# Substitutions in a minibinder against a Psychrobacter GIY-YIG nuclease

The target is a GIY-YIG nuclease family protein from Psychrobacter.

Target sequence: MANNDGYIYILTNKFVPNIYKIGYTKRNPIERAKEISRATGVAGEWKVSRDWPVTEAYQTEQYIFAEFKSYRLDKKGEMFDFQGKGVEYVIKKMDNLLLKKQQKLKDYIDKLNKEKIEVQNRN

Starting binder sequence: MKTKKELIKEFKKVAKSAKKRGKINEKEFKSLVRELEEIIKEGPSEKSEKRVEKLFKKARKAGFSRKELAKIALFVLEGLKLAAQQQ

Predicted starting complex, target first:
Amino acid sequence: MANNDGYIYILTNKFVPNIYKIGYTKRNPIERAKEISRATGVAGEWKVSRDWPVTEAYQTEQYIFAEFKSYRLDKKGEMFDFQGKGVEYVIKKMDNLLLKKQQKLKDYIDKLNKEKIEVQNRN
Amino acid sequence: MKTKKELIKEFKKVAKSAKKRGKINEKEFKSLVRELEEIIKEGPSEKSEKRVEKLFKKARKAGFSRKELAKIALFVLEGLKLAAQQQ
């Protein structure tokens, strides 16, 4: 895995339905969920509902938190409430958000490569 | 570790603060406290999951702040943990 790559994850807990933890990890998302469960005093209650391998995991998390700011319950707790909607709604929103970010990065890289080719062809 | 009584007492402080700010009236305050008490008494179950959903619907409708909702979530999780340990 490249130095800045990792996973974005959504965690669910059956005892607080429709409240989600969203974050990133460079490690195994399942192991990260275990750490979070121990740190919150509720061992094993947070489960990975979905993860996404991403490039620039920290930057991607910052982008997600900015886009989901209105749903964030706590600046430090990384808990989210999407107006009571279920996890499948949140997964769909995340899918769309990450696809949009991916396309922006791809477009930028394609532009840079095109400019390099044009310079090389002048020689 | 907090007891069930101590946890309810701390939740009452949050709900009382919301009442003083005009977010809920006395009837709504008592209803929120009762929901949490029944969640903790029931412990982890389908019944308590439905009661938690009801509790959060009431709190969202009343306009509880993000910080207050986060505290309520932590109270619920700790209360259910305590109830499970006594089963």
């Amino acid at each position: 895995m490249a130095n800045n790559d990792g996973y974005i994850y959504i965690l669910t807990n059956k005892f607080v339905p429709n409240i989600y933890k969203i974050g990133y990890t460079k490690r195994n998302p399942i192991e990260r969920a275990k750490e979070i469960s121990r740190a919150t005093g509720v061992a094993g209650e947070w489960k990975v509902s979905r993860d996404w391998p991403v490039t620039e995991a920290y930057q991607t998390e910052q982008y997600i938190f900015a886009e989901f700011k209105s749903y964030r319950l706590d600046k430090k707790g990384e808990m989210f409430d999407f107006q009571g909607k279920g996890v499948e709604y949140v997964i769909k929103k995340m899918d769309n958000l990450l696809l949009k970010k991916q396309q922006k990065l791809k477009d930028y890289i394609d532009k840079l490569n095109k400019e390099k080719i044009e310079v090389q062809n002048r020689n | 570790m907090k007891t069930k009584k101590e946890l309810i007492k701390e939740f009452k402080k949050v709900a009382k603060s919301a009442k003083k700010r005009g977010k809920i009236n006395e009837k709504e305050f008592k209803s929120l406290v009762r929901e949490l008490e029944e969640i903790i008494k029931e412990g982890p179950s389908e019944k308590s999951e439905k009661r938690v959903e009801k509790l959060f619907k009431k709190a969202r409708k009343a306009g509880f702040s993000r910080k207050e909702l986060a505290k309520i979530a932590l109270f619920v999780l700790e209360g259910l943990k305590l109830a499970a340990q006594q089963q």

All structures and outcomes described here come from model predictions, and none from experiment.

1. V52A is worth a look, because it greatly improves predicted binding over the starting design. In binder helix 3, V52 only grazes target F15, V16 and P17, whereas A52 rests against F15. Binder V76, in helix 4, also comes to touch F15, so the smaller side chain probably lets this target ring settle between the two helices. The mutant becomes the template, the best design so far, on which further substitutions are made and judged.

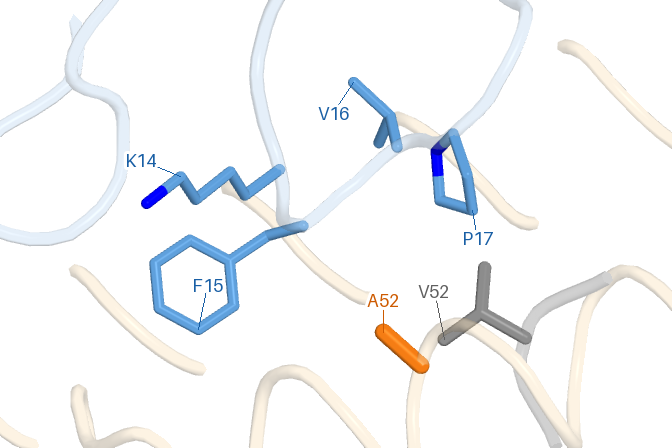
V52A beside target K14, F15, V16 and P17, with the old side chain in gray, the new one in orange and target residues in blue. In every panel, a dashed line is a polar contact in that particular model; only those that persist from model to model count as bonds in the text.

2. Once E46D is introduced, the binder is predicted to be neither tighter nor weaker than the template. Neither acid makes a lasting contact with the target from this helix 3 position, so shortening the side chain while keeping its charge has little to disturb. The template keeps E46.

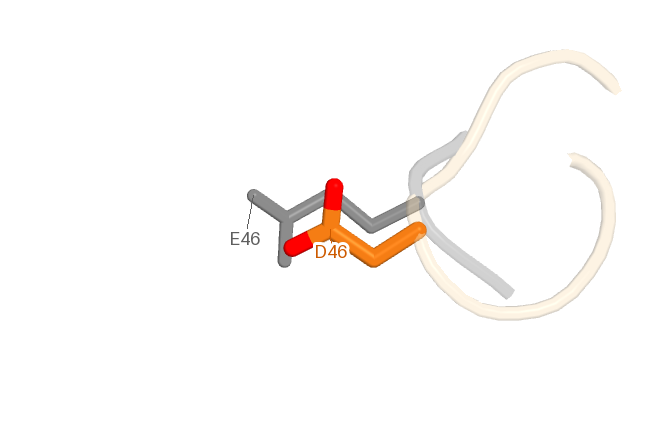
E46D, with no target residue near enough to draw.

3. Introducing L69A lowers the predicted affinity. L69, in binder helix 4, only brushes target I19 and D81, yet with alanine these contacts lapse and the binder shifts on the target. Binder R66 picks up target Q83 and G84, and binder L77 reaches target W46. In exchange, binder A52 and F56 leave target F15 and I19, respectively, and binder R60 loses its hydrogen bond to the target P17 backbone. A longer side chain at 69 may help brace the binder in place, and L69 stays.

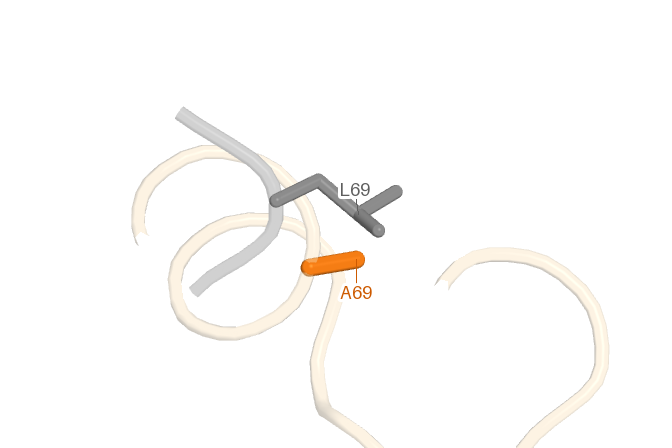
L69A, with the old binder overlaid on the new pose and no target residue close enough to show.

4. For K81A, the computed affinity reads flat. Lysine and alanine both lie against target G41 from binder helix 4, which suggests that this contact needs neither the charge nor the length of lysine. The substitution is not carried forward.

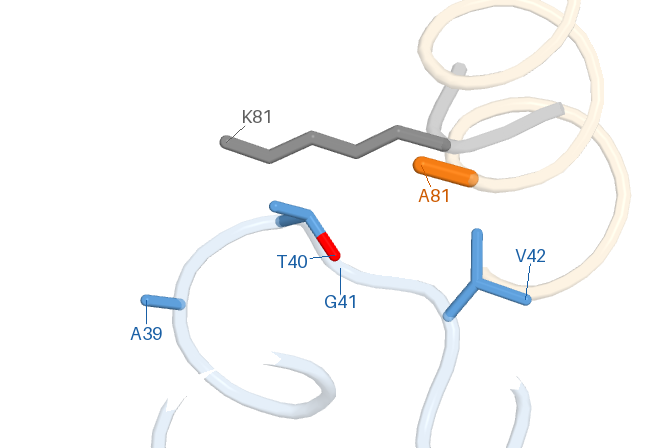
K81A near target A39, T40, G41 and V42.

5. V76F deserves a look, because it severely impairs predicted binding. V76, in binder helix 4, sits against target F15, and with phenylalanine there the binder can no longer be placed reliably on the target. The larger ring may take up the room that F15 needs, though there are no trustworthy new contacts to confirm this. The template keeps V76.

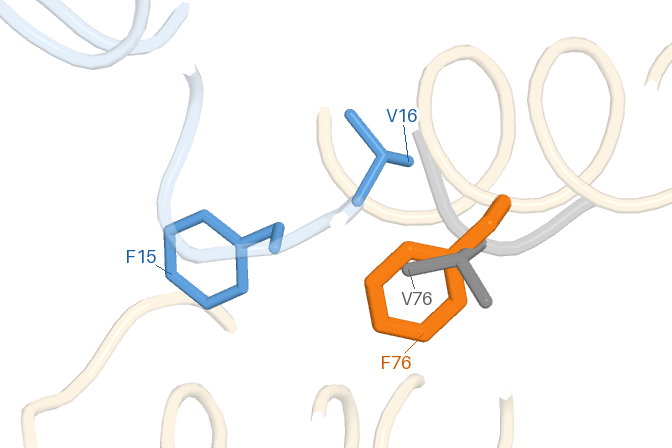
V76F with target F15 and V16.

6. With L77R in place, the binder is expected to be much weaker. Arginine preserves the leucine's contact from helix 4 to target V16 and adds a salt bridge to target E45, but binder L74 loses touch with target M79. The new ion pair apparently cannot pay for fitting a long, positively charged side chain into this site. L77 is retained.

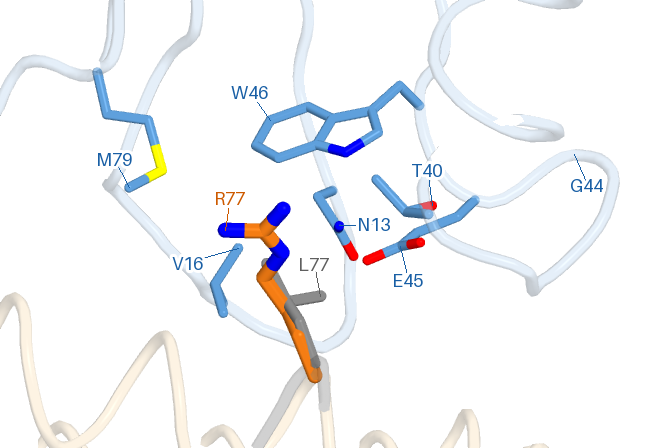
L77R among target residues including V16, E45, W46 and M79.

7. Introducing F56G sharply decreases the modelled affinity. From binder helix 3, F56 covers target V16, P17 and I19, while glycine holds on to nothing. Binder A73 gains target I19, but binder R60 parts from target G84 and binder V76 from target F15. Lost hydrophobic packing is the likely cause, and glycine may also loosen the helix. The template keeps F56.

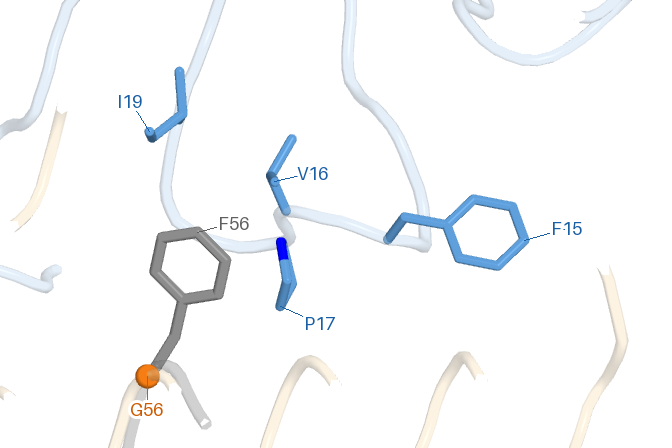
F56G facing target F15, V16, P17 and I19.

8. For L36Y, the predicted affinity goes up. Neither leucine nor tyrosine keeps a contact with the target from this position in binder helix 2. The visible change is at binder K81, which gains a hydrogen bond to the target A39 backbone and packing against target T40. Tyrosine may act indirectly by adjusting how the binder's helices fit together, but the contacts do not establish that. The template now carries V52A and L36Y.

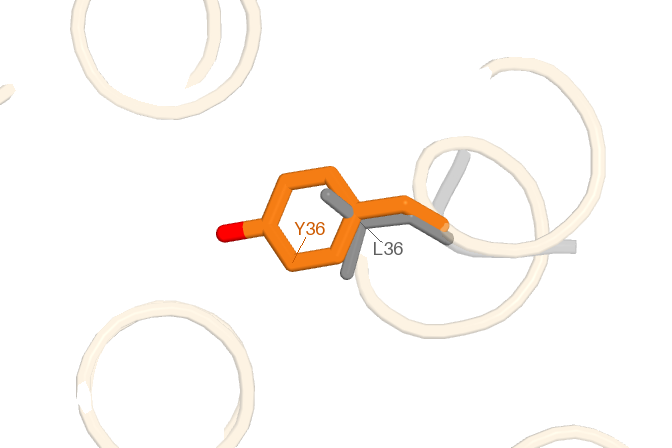
L36Y, with no target residue within drawing range.

9. P44M is worth noting, because it does not appreciably move predicted binding. Proline in this binder loop only skims target F15, while methionine lies against target F15, V42 and E45. Binder K81 meanwhile gives up its contacts with target A39 and T40. The changes may offset each other, or may all matter little. P44 stays.

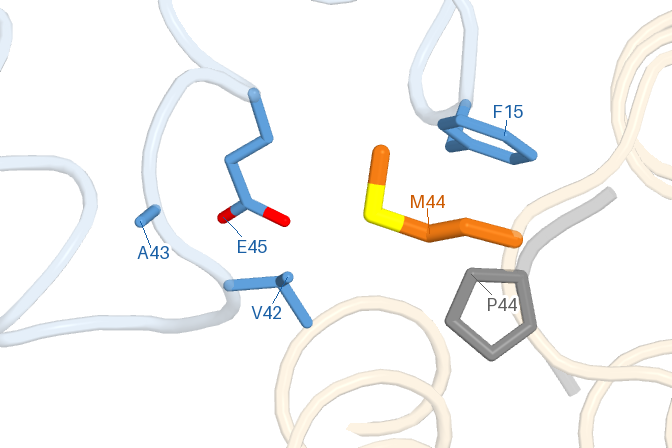
P44M next to target F15, V42, A43 and E45.

10. Once R66K is made, the modelled binding is about as tight as before. Like arginine, lysine leans on target L73 from binder helix 4, and it also donates a hydrogen bond to the target S70 backbone. Binder K81 again lets go of target A39 and T40. One long, positive side chain seems able to stand in for the other, and the template keeps R66.

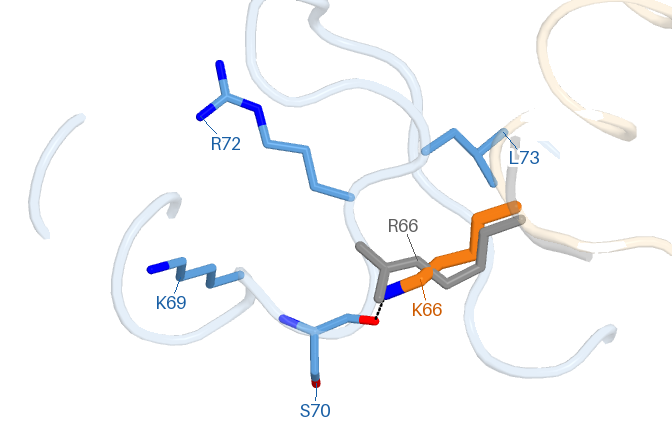
R66K with target K69, S70, R72 and L73.

11. Introducing L69K leaves the predicted affinity essentially unchanged. Where leucine hardly reaches target D81, lysine forms a salt bridge with it and packs against target L73, and binder R66 gains contact with target S70. Taken with L69A, this suggests that side-chain length matters here more than a purely nonpolar character. The salt bridge may only repay the cost of stripping water from the charges. The template is unchanged.

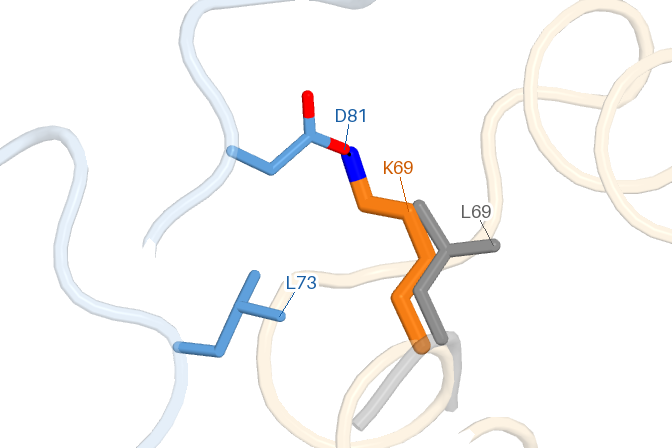
L69K beside target L73 and D81.

12. For E53P, the computed affinity is far down. E53, in binder helix 3, makes only glancing contact with target P17, and proline packs against it more fully. Binder E49 also gains a salt bridge to target K14, and binder L77 touches target W46. However, binder F56 comes off P17, and binder R60 loses its hydrogen bonds to the backbone of target P17 and N18. Proline lacks the amide hydrogen that a helix relies on, so it probably distorts the segment presenting F56 and R60. E53 is retained.

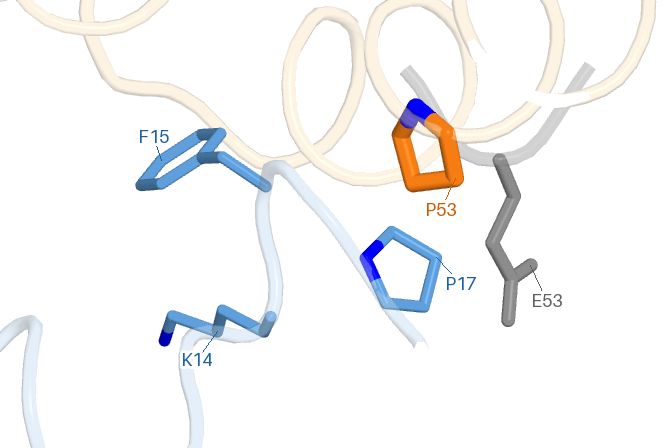
E53P near target K14, F15 and P17.

13. R66L merits a look, because it impairs predicted binding. Leucine maintains the arginine's packing against target L73, and the only contact lost is between binder K81 and target T40. That contact also disappears in R66K at no cost, so it is a poor explanation. Removal of the positive charge is a more plausible one, and R66 stays.

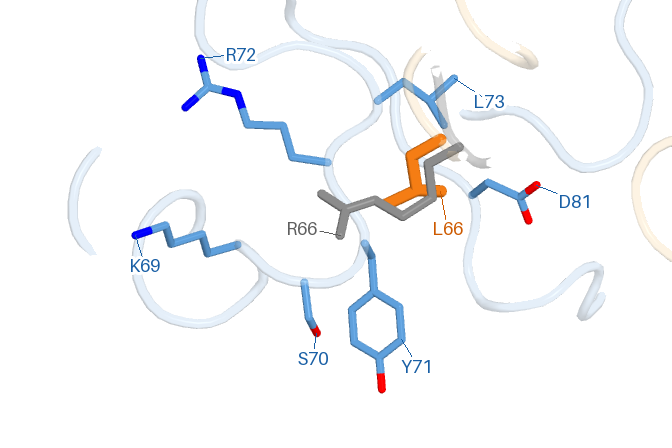
R66L among target residues including S70, L73 and D81.

14. With L77E introduced, the binder is predicted to be neither tighter nor weaker. Glutamate trades the leucine's contact with target V16 for a salt bridge to target K21, along with hydrogen bonds and packing to target T40 and W46. Binder A73 gains target M79, and binder K81 swaps its T40 contact for a hydrogen bond to the target R38 backbone. These polar partners seem to compensate for the lost hydrophobic contact, and the nearby K21 may be one reason arginine fares so much worse. The template keeps L77.

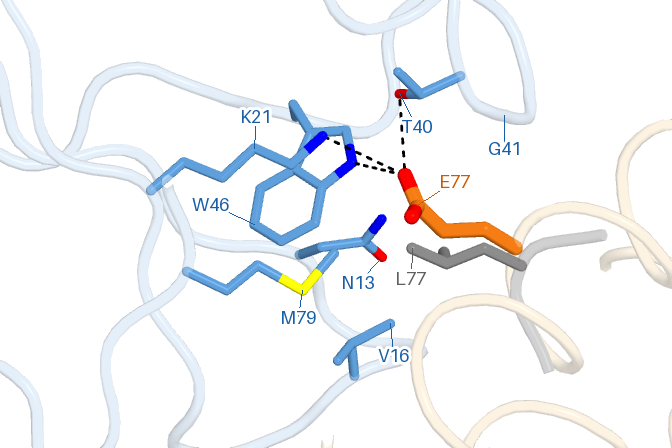
L77E among target residues including V16, K21, T40 and W46.

15. Introducing A70F raises the predicted affinity. From binder helix 4, alanine touches only target L73, whereas phenylalanine spreads over target L73, D74 and M79. Binder L74 loses M79 and binder K81 loses target T40, but the surface buried by the ring probably outweighs both. A70F joins V52A and L36Y in the template.

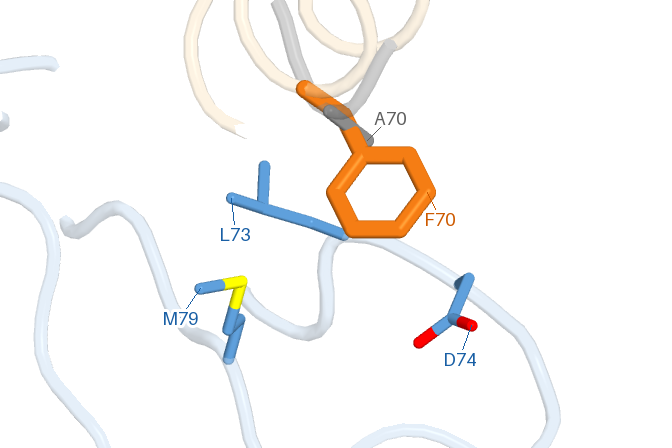
A70F against target L73, D74 and M79.

16. For K16R, the modelled affinity stays level. Neither residue engages the target from this site in binder helix 1, and the charge is conserved, which fits the lack of effect. The substitution is not kept.

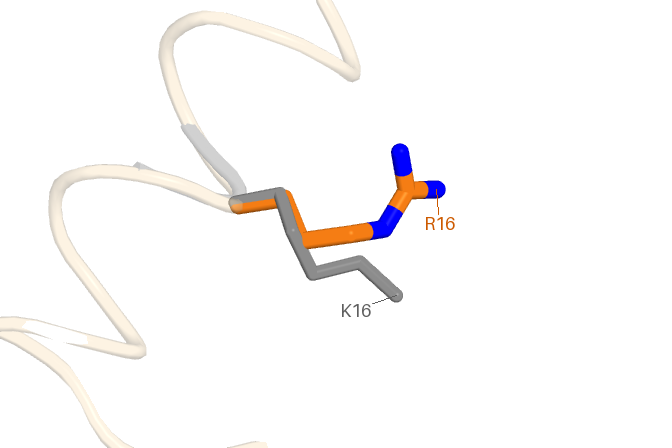
K16R, with no target residue close enough to appear.

17. R66Y is of interest, because it weakens predicted binding. In the current template, R66 touches target L73 and hydrogen bonds to the target S70 backbone. Tyrosine keeps L73, adds packing with target Y71 and D81, and bonds to the D81 backbone instead. Since lysine is tolerated while leucine and tyrosine both fall short, a flexible, positive side chain appears to count for more than added contacts. R66 is retained.

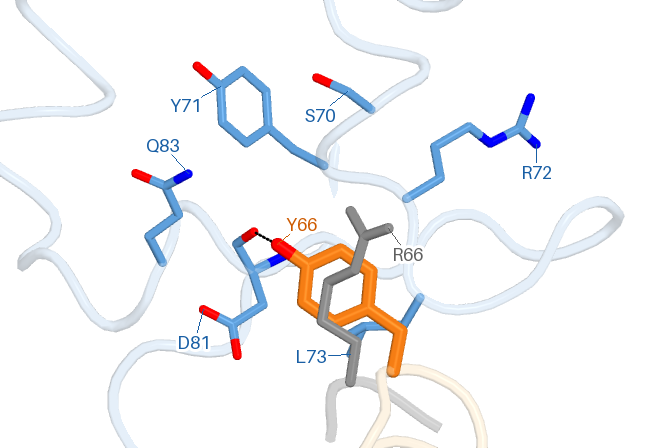
R66Y among target residues including S70, Y71, L73 and D81.

18. Once F56Y is introduced, the binder is predicted to be far weaker. The ring leaves target V16 and P17 for target I19 and D81, forming a hydrogen bond to D81. Binder E53 gains target P17, and binder L77 gains target V42 and a backbone hydrogen bond with target A43. However, binder P44, A52 and A73 lose target V42, F15 and V16, respectively. The added hydroxyl probably needs a polar partner and draws the ring off its hydrophobic seat. The template keeps F56.

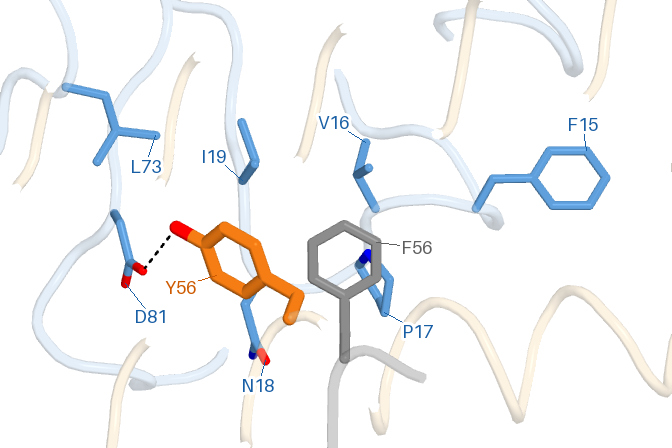
F56Y among target residues including F15, V16, P17, I19 and D81.

The best design overall is mutant 15, which carries L36Y, V52A and A70F. It is predicted to bind far better than the starting design, and its interface is modelled with confidence.

Final binder sequence: MKTKKELIKEFKKVAKSAKKRGKINEKEFKSLVREYEEIIKEGPSEKSEKRAEKLFKKARKAGFSRKELFKIALFVLEGLKLAAQQQ

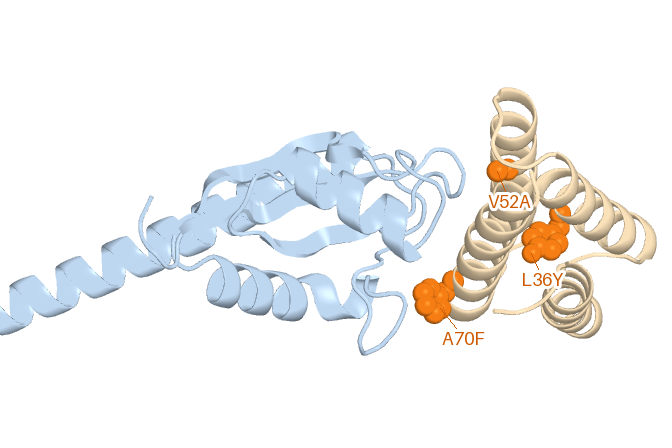
The whole final complex, with the target in pale blue, the binder in pale orange and the side chains from L36Y, V52A and A70F as orange spheres.

The predictions favor a binder whose helices 3 and 4 fit closely around target F15, V16 and P17. On the binder, that means a small residue at 52, phenylalanine at 56 and a compact nonpolar residue such as valine at 76. At a second patch, around target L73, D74 and M79, they favor phenylalanine at binder position 70, arginine or lysine at 66, and a longer side chain such as leucine or lysine at 69. Binder position 77 accepts leucine or glutamate, and tyrosine at 36 helps without steadily touching the target. Binder E49, R60 and L80 also sit in the interface, but their preferences are untested.

The predictions disfavor glycine or tyrosine at binder position 56, a bulky ring at 76, arginine at 77, proline at 53, alanine at 69, and uncharged leucine or tyrosine at 66. An added salt bridge or hydrogen bond is no assurance of better predicted binding, especially when it comes at the expense of packing around target F15, V16 and P17.